# Tuning a nanobody against ribosomal protein bL17

The target is large ribosomal subunit protein bL17 from Shewanella loihica.

Target sequence: MRHRKSGRQLNRNSSHRQAMFRNMASSLVRHEVIKTTVAKAKELRRVVEPLITLAKSDSVANRRLAFARTRDAEVVGKLFNELGPRYQERPGGYTRILKCGLRTGDKAPMAYIELVGRPEAAEAVEEAAE

Starting nanobody, numbered sequentially along the chain: QVQLVESGGGLVQAGGSLRLSCAASGLTSDILVMAWFRRAPGKEREFVAAIIPSVNDAYYADSVKGRFTISRDHAKNTVSLQMNSLRPEDTAVYYCAAVTNVREMSPDDPSAYNYWGQGTRVTVSA

This is the structural model for those sequences.
């Protein structure tokens, strides 16, 4: 264990946290933008960016590794078919975090986390030209 | 390269309205966030409002919430600030700001913005 108490294998809190971030990573891959707390967005970056790096080298071994981490075949498909090629020339930094104020009630600091270079902006430009 | 041009400033009586516009040109990348800041004489630059185009969401300083509305105009890369129920305390030079590439930012932090306009003066008389 280099630096984290969350590496305690017998703690159920660690397992629930891992499942939560797995689900959030799948949501970010599918939707390419989600809203969450700043703290969760920063941790989610640490989960998703290695998956995208992995997806830049498409092989059966790498697809199986990505499935072991995501447990979601549709997400693995998008990672390797869309995101890997999209970021092939980018050495890292596939996400950005835009803080967006405090949540009503508990005042938790909120943020959007999104994938950089999303094709929706390019598609919108094409439609405007028509 | 990138230029931000503000317009719509002027003199108005308290309770009145003004609409500021900011047009961006010379862009090679999509704008991630556009914002308005203001500076009153002798004071530091103050956040007013920001818009995040990718999610069409807006964020306001508490002092202007409910009175000011930031929006994207039909002409892309143009943002407007509708200022209603103006008060003498709103007197300031208003600056448009934008950022096109960042890993992490808070919209209310002026150091996060790469591009700034020249400013347009708004004076609200009592």
């Amino acid at each position: 264990m280099r630096h984290r108490k969350s590496g305690r294998q017998l703690n159920r809190n660690s397992s629930h946290r891992q499942a939560m971030f797995r689900n959030m990573a799948s949501s970010l891959v599918r939707h390419e933008v989600i809203k969450t707390t700043v703290a969760k967005a920063k941790e989610l970056r640490r989960v998703v960016e290695p998956l995208i790096t992995l997806a830049k080298s498409d092989s059966v071994a790498n697809r199986r590794l990505a499935f072991a981490r995501t447990r979601d075949a549709e997400v693995v498909g998008k990672l390797f078919n869309e995101l890997g090629p999209r970021y092939q020339e980018r050495p890292g930094g596939y996400t950005r975090i835009l803080k967006c104020g405090l949540r009503t009630g508990d005042k938790a600091p909120m943020a959007y986390i999104e994938l950089v270079g999303r094709p929706e902006a390019a598609e919108a430009v094409e439609e405007a030209a028509e | 390269q990138v230029q931000l041009v503000e317009s719509g400033g002027g003199l108005v009586q308290a309770g009145g309205s003004l609409r500021l516009s900011c047009a961006a040109s010379g862009l090679t990348s999509d704008i991630l966030v556009m914002a308005w800041f203001r500076r009153a004489p002798g004071k530091e630059r103050e956040f007013v409002a920001a818009i995040i185009p990718s999610v069409n969401d807006a964020y306001y300083a508490d002092s202007v919430k409910g009175r000011f509305t930031i929006s994207r105009d039909h002409a892309k890369n143009t943002v407007s600030l509708q200022m209603n129920s103006l008060r003498p305390e709103d007197t300031a030079v208003y600056y448009c700001a934008a950022v096109t590439n960042v890993r992490e930012m808070s919209p209310d932090d002026p150091s996060a913005y790469n591009y700034w306009g020249q400013g347009t003066r708004v004076t609200v008389s009592a």

All structures and binding outcomes here are computational predictions, and none has been measured.

## CDR2 and the middle of CDR3

Round 1 combines P53V in CDR2 with V102G in CDR3, and predicted affinity increases slightly. Neither residue at binder position 53 keeps a steady contact. Val102 only grazes target Arg96 and Leu98, whereas Gly102 makes a backbone hydrogen bond to Arg96. This may offset losses elsewhere, including the salt bridge from binder Glu104 to target Lys99. The design becomes the reference, the best so far and the base for further edits.

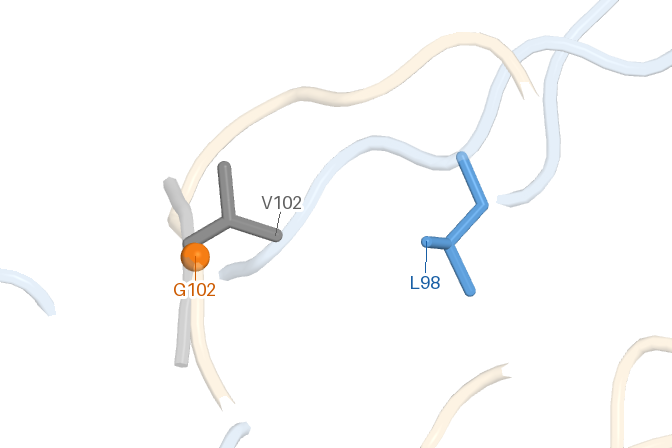
V102G beside target Leu98, with the old side chain in gray, the new one in orange and the target in blue. Only one of the repeated predictions is pictured each time, with dashes for its possible hydrogen bonds; the discussion ignores those that don't recur across predictions.

Round 2, V55N with R103Y, is expected to give a much weaker binder. No reliable complex is modelled, so only the old contacts offer clues. Binder Val55 rests against target Val33 and Tyr112, a patch that may suit polar asparagine poorly, and binder Arg103 has a salt bridge to target Glu49 that tyrosine cannot make.

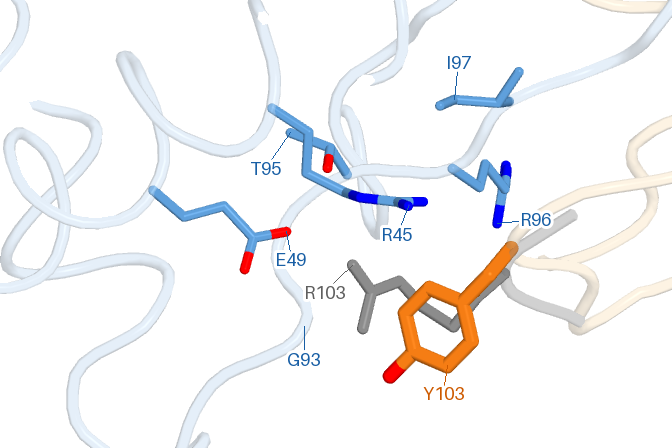
R103Y with target Arg45, Glu49, Thr95 and Ile97.

In round 3, D57Y and R103E decrease predicted affinity. Binder Tyr57 trades a hydrogen bond to target Tyr112 for one to the Cys100 backbone. Glu103 keeps the backbone bonds to target Arg45 and Ile97, but gives up arginine's contacts with Glu49, Gly93 and Thr95 without gaining a salt bridge. Either edit could be responsible, and neither is kept.

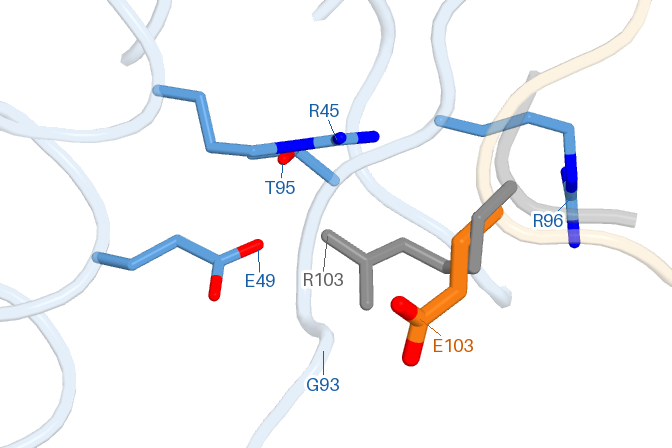
R103E among target Arg45, Glu49, Gly93 and Thr95.

Round 4 pairs S54I with R103D, and the result is expected to be a stronger binder. Ile54 lies against target Glu114, to which serine makes a hydrogen bond. Arg103 holds a positive charge near target Arg45, whereas Asp103 forms a salt bridge with that helix residue and hydrogen-bonds to the target's Ile97 backbone. Turning repulsion into attraction plausibly outweighs the lost bridge to target Glu49, though the two edits cannot be separated. Both enter the reference.

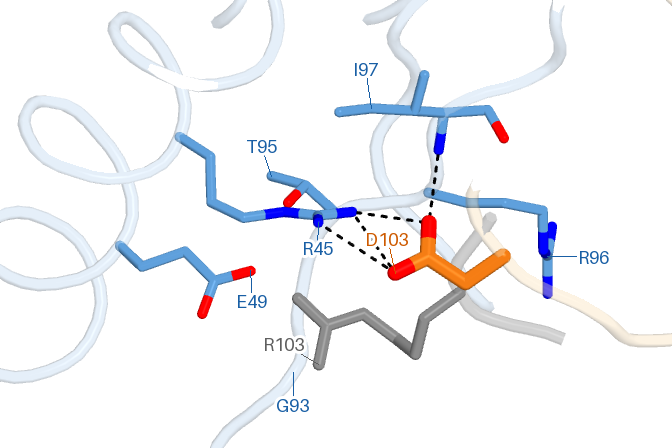
R103D near target Arg45, Glu49 and Ile97.

With G102V and D103Y in round 5, predicted affinity decreases. Binder position 102 keeps its backbone bond to target Arg96. Tyr103 reaches target Arg90, Gly93 and Val116 but has no salt bridge to Arg45, and the wider contact may not repay that loss. The valine could also contribute. The reference stands.

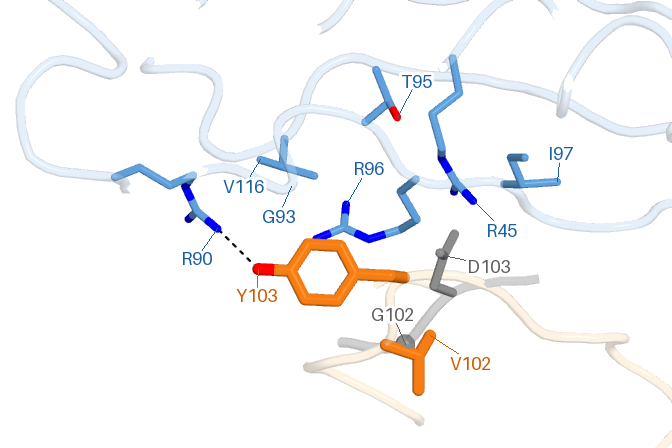
D103Y and G102V with target Arg45, Arg90, Arg96 and Val116.

Round 6 tries I54R with G102V, giving what is expected to be a weaker binder. Arg54 leaves target Glu114 for His31, Glu32, Val33 and the like-charged Arg118. Val102 retains the bond to target Arg96, but binder Asp103 and Glu104 lose their hydrogen bonds to target Ile97, and Glu104 loses its bridge to Arg45. A disturbed CDR3 is one possible cause, and the pair is dropped.

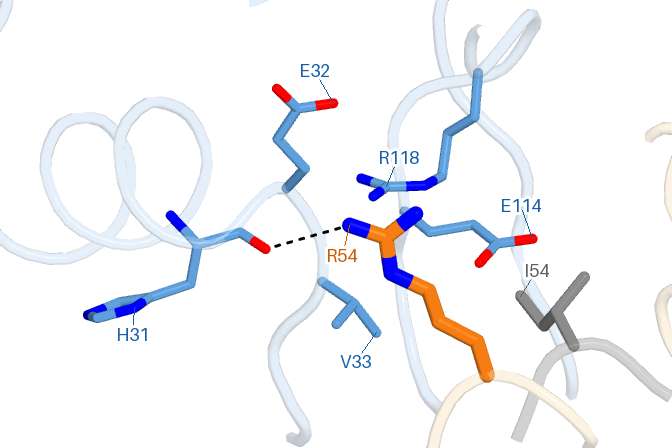
I54R among target His31, Glu32, Val33, Glu114 and Arg118.

## Along the target's strands and the nearby helix

Round 7, L32W in CDR1 with Y59T in CDR2, leaves predicted affinity about the same. Where Leu32 touches only target Arg96, Trp32 also covers Ile97 and Leu98 and hydrogen-bonds to Glu114. Thr59, however, loses tyrosine's contact with target Cys100 and Gly101. Gains and losses may cancel, and the reference is unchanged.

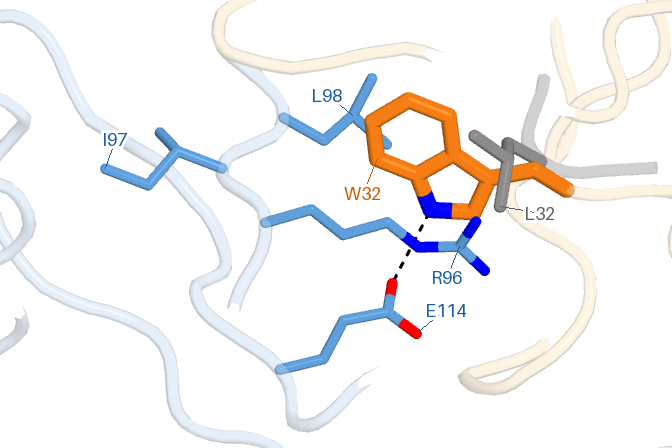
L32W with target Arg96, Ile97, Leu98 and Glu114.

V53L and D103Y, in round 8, sharply decrease predicted affinity. The binder cannot be placed with confidence. Removing the Asp103 bridge to target Arg45 may matter, but binder Val53 has no steady contact, so the contacts do not explain why the drop exceeds that of round 5.

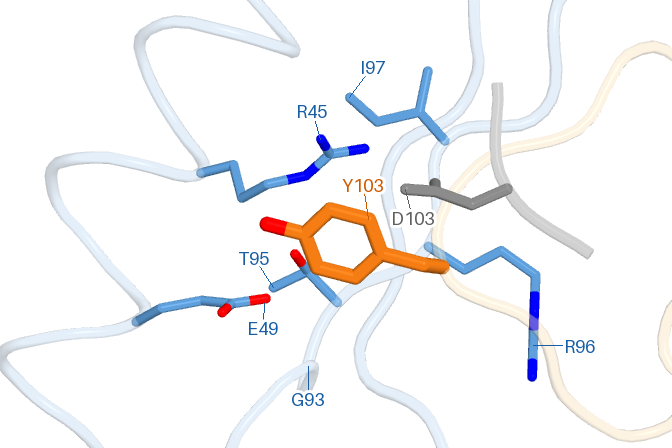
D103Y beside target Arg45, Glu49 and Ile97.

Round 9 makes D103Q and E104G, and a much weaker binder is expected. There is no dependable bound structure to inspect. In the reference, both acids pair with target Arg45, and Glu104 also pairs with Lys42, so the edits probably leave this positive patch without partners.

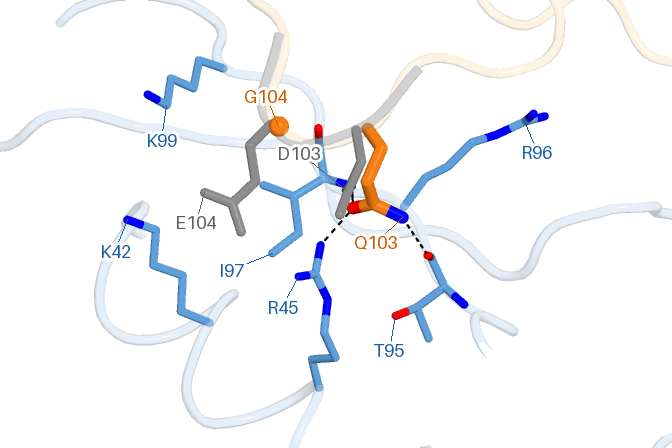
D103Q and E104G with target Lys42, Arg45, Ile97 and Lys99.

Round 10 tests I54R alone, and predicted affinity increases slightly. Isoleucine merely touches target Glu114, while arginine forms a salt bridge with it and a hydrogen bond to the Leu115 backbone. The nearby positive charge of target Arg118 may limit the gain. Arg54 joins the reference. This design differs from that of round 6 only at binder position 102, which ties the earlier decrease to G102V in that setting.

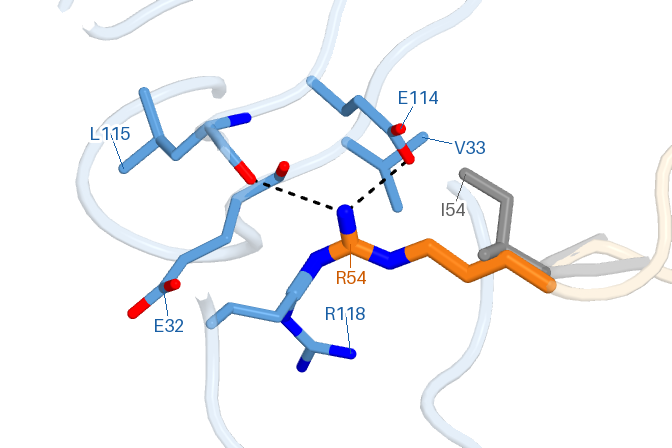
I54R near target Glu114, Leu115 and Arg118.

In round 11, V55N with D103S greatly decreases predicted affinity. The modelled placement is too uncertain to read. The edits replace a hydrophobic partner of target Val33 and Tyr112 and remove a charge facing Arg45, and either loss could count. Neither edit is kept.

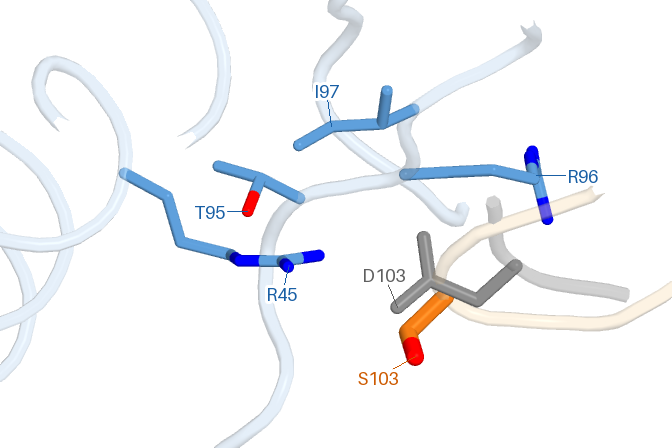
D103S with target Arg45, Thr95, Arg96 and Ile97.

Round 12, I52D plus D57L, is also expected to yield a far weaker binder, again without a trustworthy complex. Asp52 would put a charge where isoleucine sits against target Leu98 and Tyr112. Leu57 cannot reproduce aspartate's salt bridge to target Lys35 or its hydrogen bond to Tyr112. Both edits seem to oppose the local chemistry.

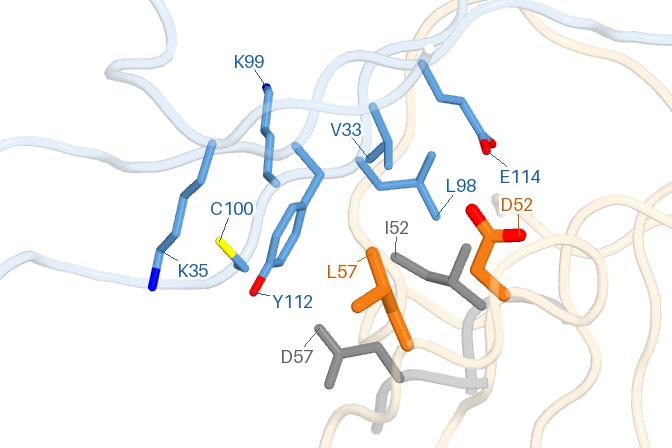
I52D and D57L among target Lys35, Leu98 and Tyr112.

Round 13 brings V55I and E104M, and predicted affinity decreases. Ile55 keeps valine's contacts and adds target Val125. Met104 still lies along target Ile97 and touches Lys42 and Lys99, but the salt bridges to Lys42 and Arg45 are gone. Lost charge pairing seems the likelier cause, and the reference stays.

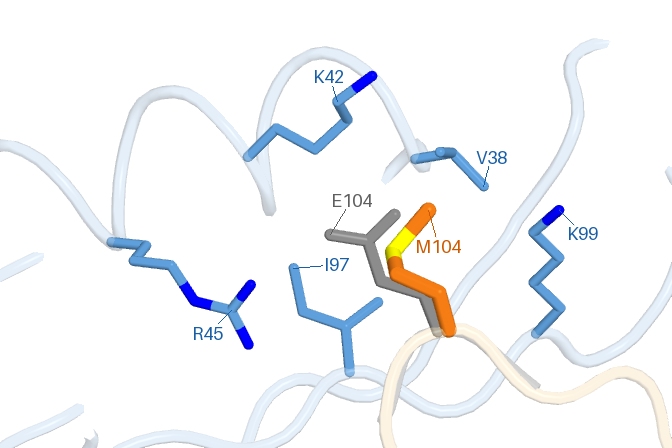
E104M beside target Lys42, Arg45, Ile97 and Lys99.

## CDR1 and CDR3 around target Leu98

Round 14 joins L32V to G102V, and the design is expected to be a slightly stronger binder. Val32 touches target Leu98 as well as Arg96, and Val102 adds side-chain contact with Arg96 to its backbone bond. Both edits pass into the reference. Only L32V separates this design from that of round 6, so it helps when Val102 is present, perhaps because the smaller side chain leaves more room around target Arg96.

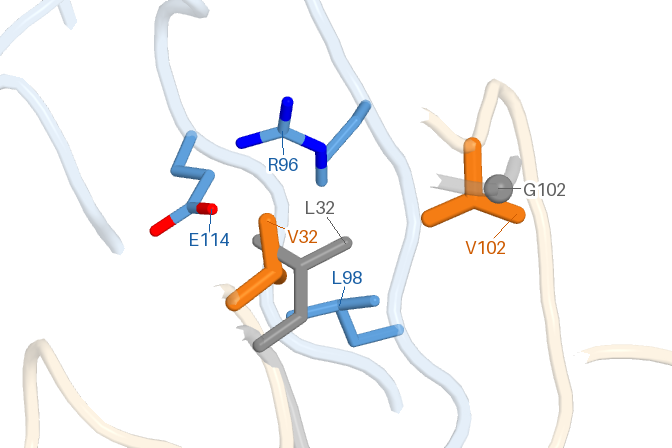
L32V and G102V with target Arg96, Leu98 and Glu114.

With V32I and P107I in round 15, predicted affinity again increases slightly. Ile32 keeps valine's target partners. Pro107 only leans on target Lys99, whereas Ile107 adds a backbone hydrogen bond to it and contact with Cys100. Proline lacks a backbone NH, so replacing it may extend CDR3's pairing with this target strand, although the edit is not tested alone. Both are carried forward.

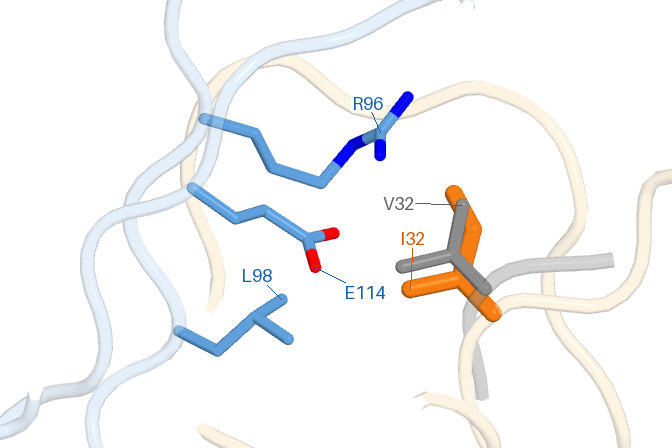
V32I near target Arg96, Leu98 and Glu114.

## Around target Arg118

Round 16, R54Q with Y59M, produces no clear change in predicted affinity. Gln54 gives up salt bridges to target Glu32 and Glu114, but replaces the like-charge encounter with Arg118 by a hydrogen bond. Met59 stays against target Cys100 while losing tyrosine's hydrogen bond to Lys35. These exchanges may balance, and the reference is retained.

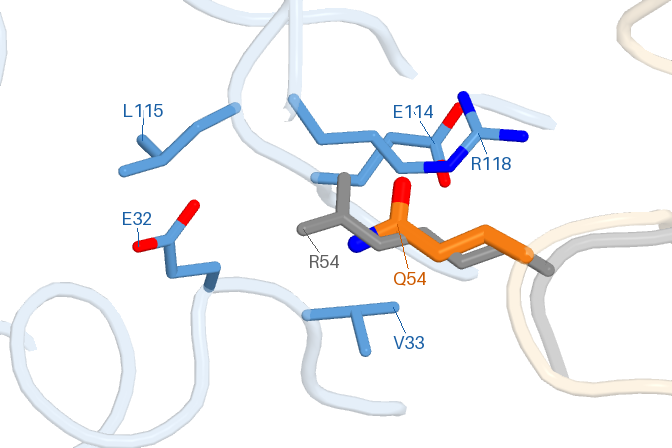
R54Q among target Glu32, Glu114, Leu115 and Arg118.

Round 17 makes the single CDR1 edit S29F, and predicted affinity is essentially unchanged. Serine only brushes target Glu120, while phenylalanine meets Arg118, Glu123 and Glu127 and makes a backbone hydrogen bond to Arg118. These charged residues may offer an aromatic ring little useful burial. The edit is not adopted.

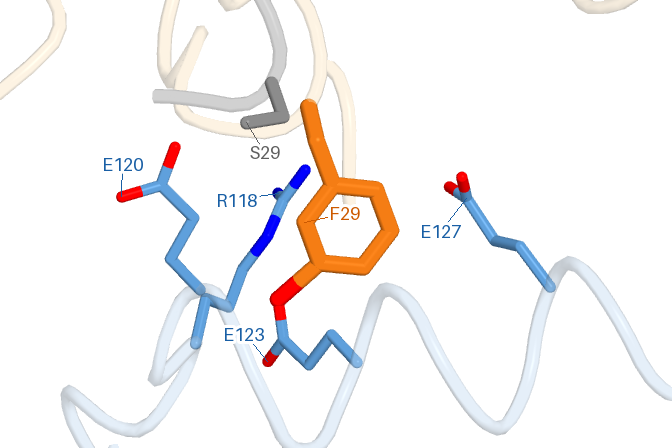
S29F with target Arg118, Glu120, Glu123 and Glu127.

## The whole interface

The best design is the reference from round 15. It carries L32I, P53V, S54R, R103D and P107I relative to the start, with position 102 back at valine. Its interface is modelled with confidence, and it is expected to be a much stronger binder than the starting nanobody.

Final sequence: QVQLVESGGGLVQAGGSLRLSCAASGLTSDIIVMAWFRRAPGKEREFVAAIIVRVNDAYYADSVKGRFTISRDHAKNTVSLQMNSLRPEDTAVYYCAAVTNVDEMSIDDPSAYNYWGQGTRVTVSA

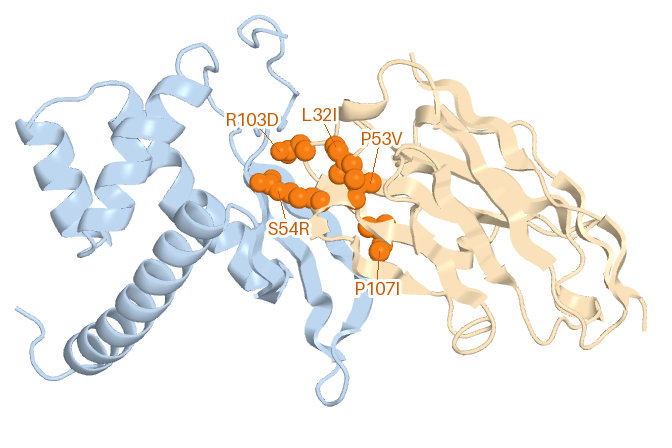
The final complex, with the target in pale blue, the binder in pale orange and side chains that differ from the start as orange spheres.

The predictions favor a CDR3 that runs along the target strand from Arg96 to Lys99, held by backbone hydrogen bonds from binder Val102, Asp103, Met105 and Ile107. They also favor acids facing the positive patch, with binder Asp103 meeting target Arg45 and binder Glu104 meeting Lys42, Arg45 and Lys99.

Around this core, the preferred design places hydrophobic side chains at binder positions 32, 33, 52 and 55, over target Leu98, Tyr112 and Val33. When binder position 102 is valine, valine or isoleucine is favored over leucine at 32. Binder Arg54 offers a modest predicted gain over isoleucine near target Glu114, while binder Asp57 hydrogen-bonds to target Tyr112.

The predictions argue against removing the CDR3 acids, replacing Asp57 with a bulky neutral residue, or making binder positions 52 and 55 polar, though all of this evidence comes from paired edits. Extra contact with the target's charged C-terminal stretch brings no evident predicted benefit.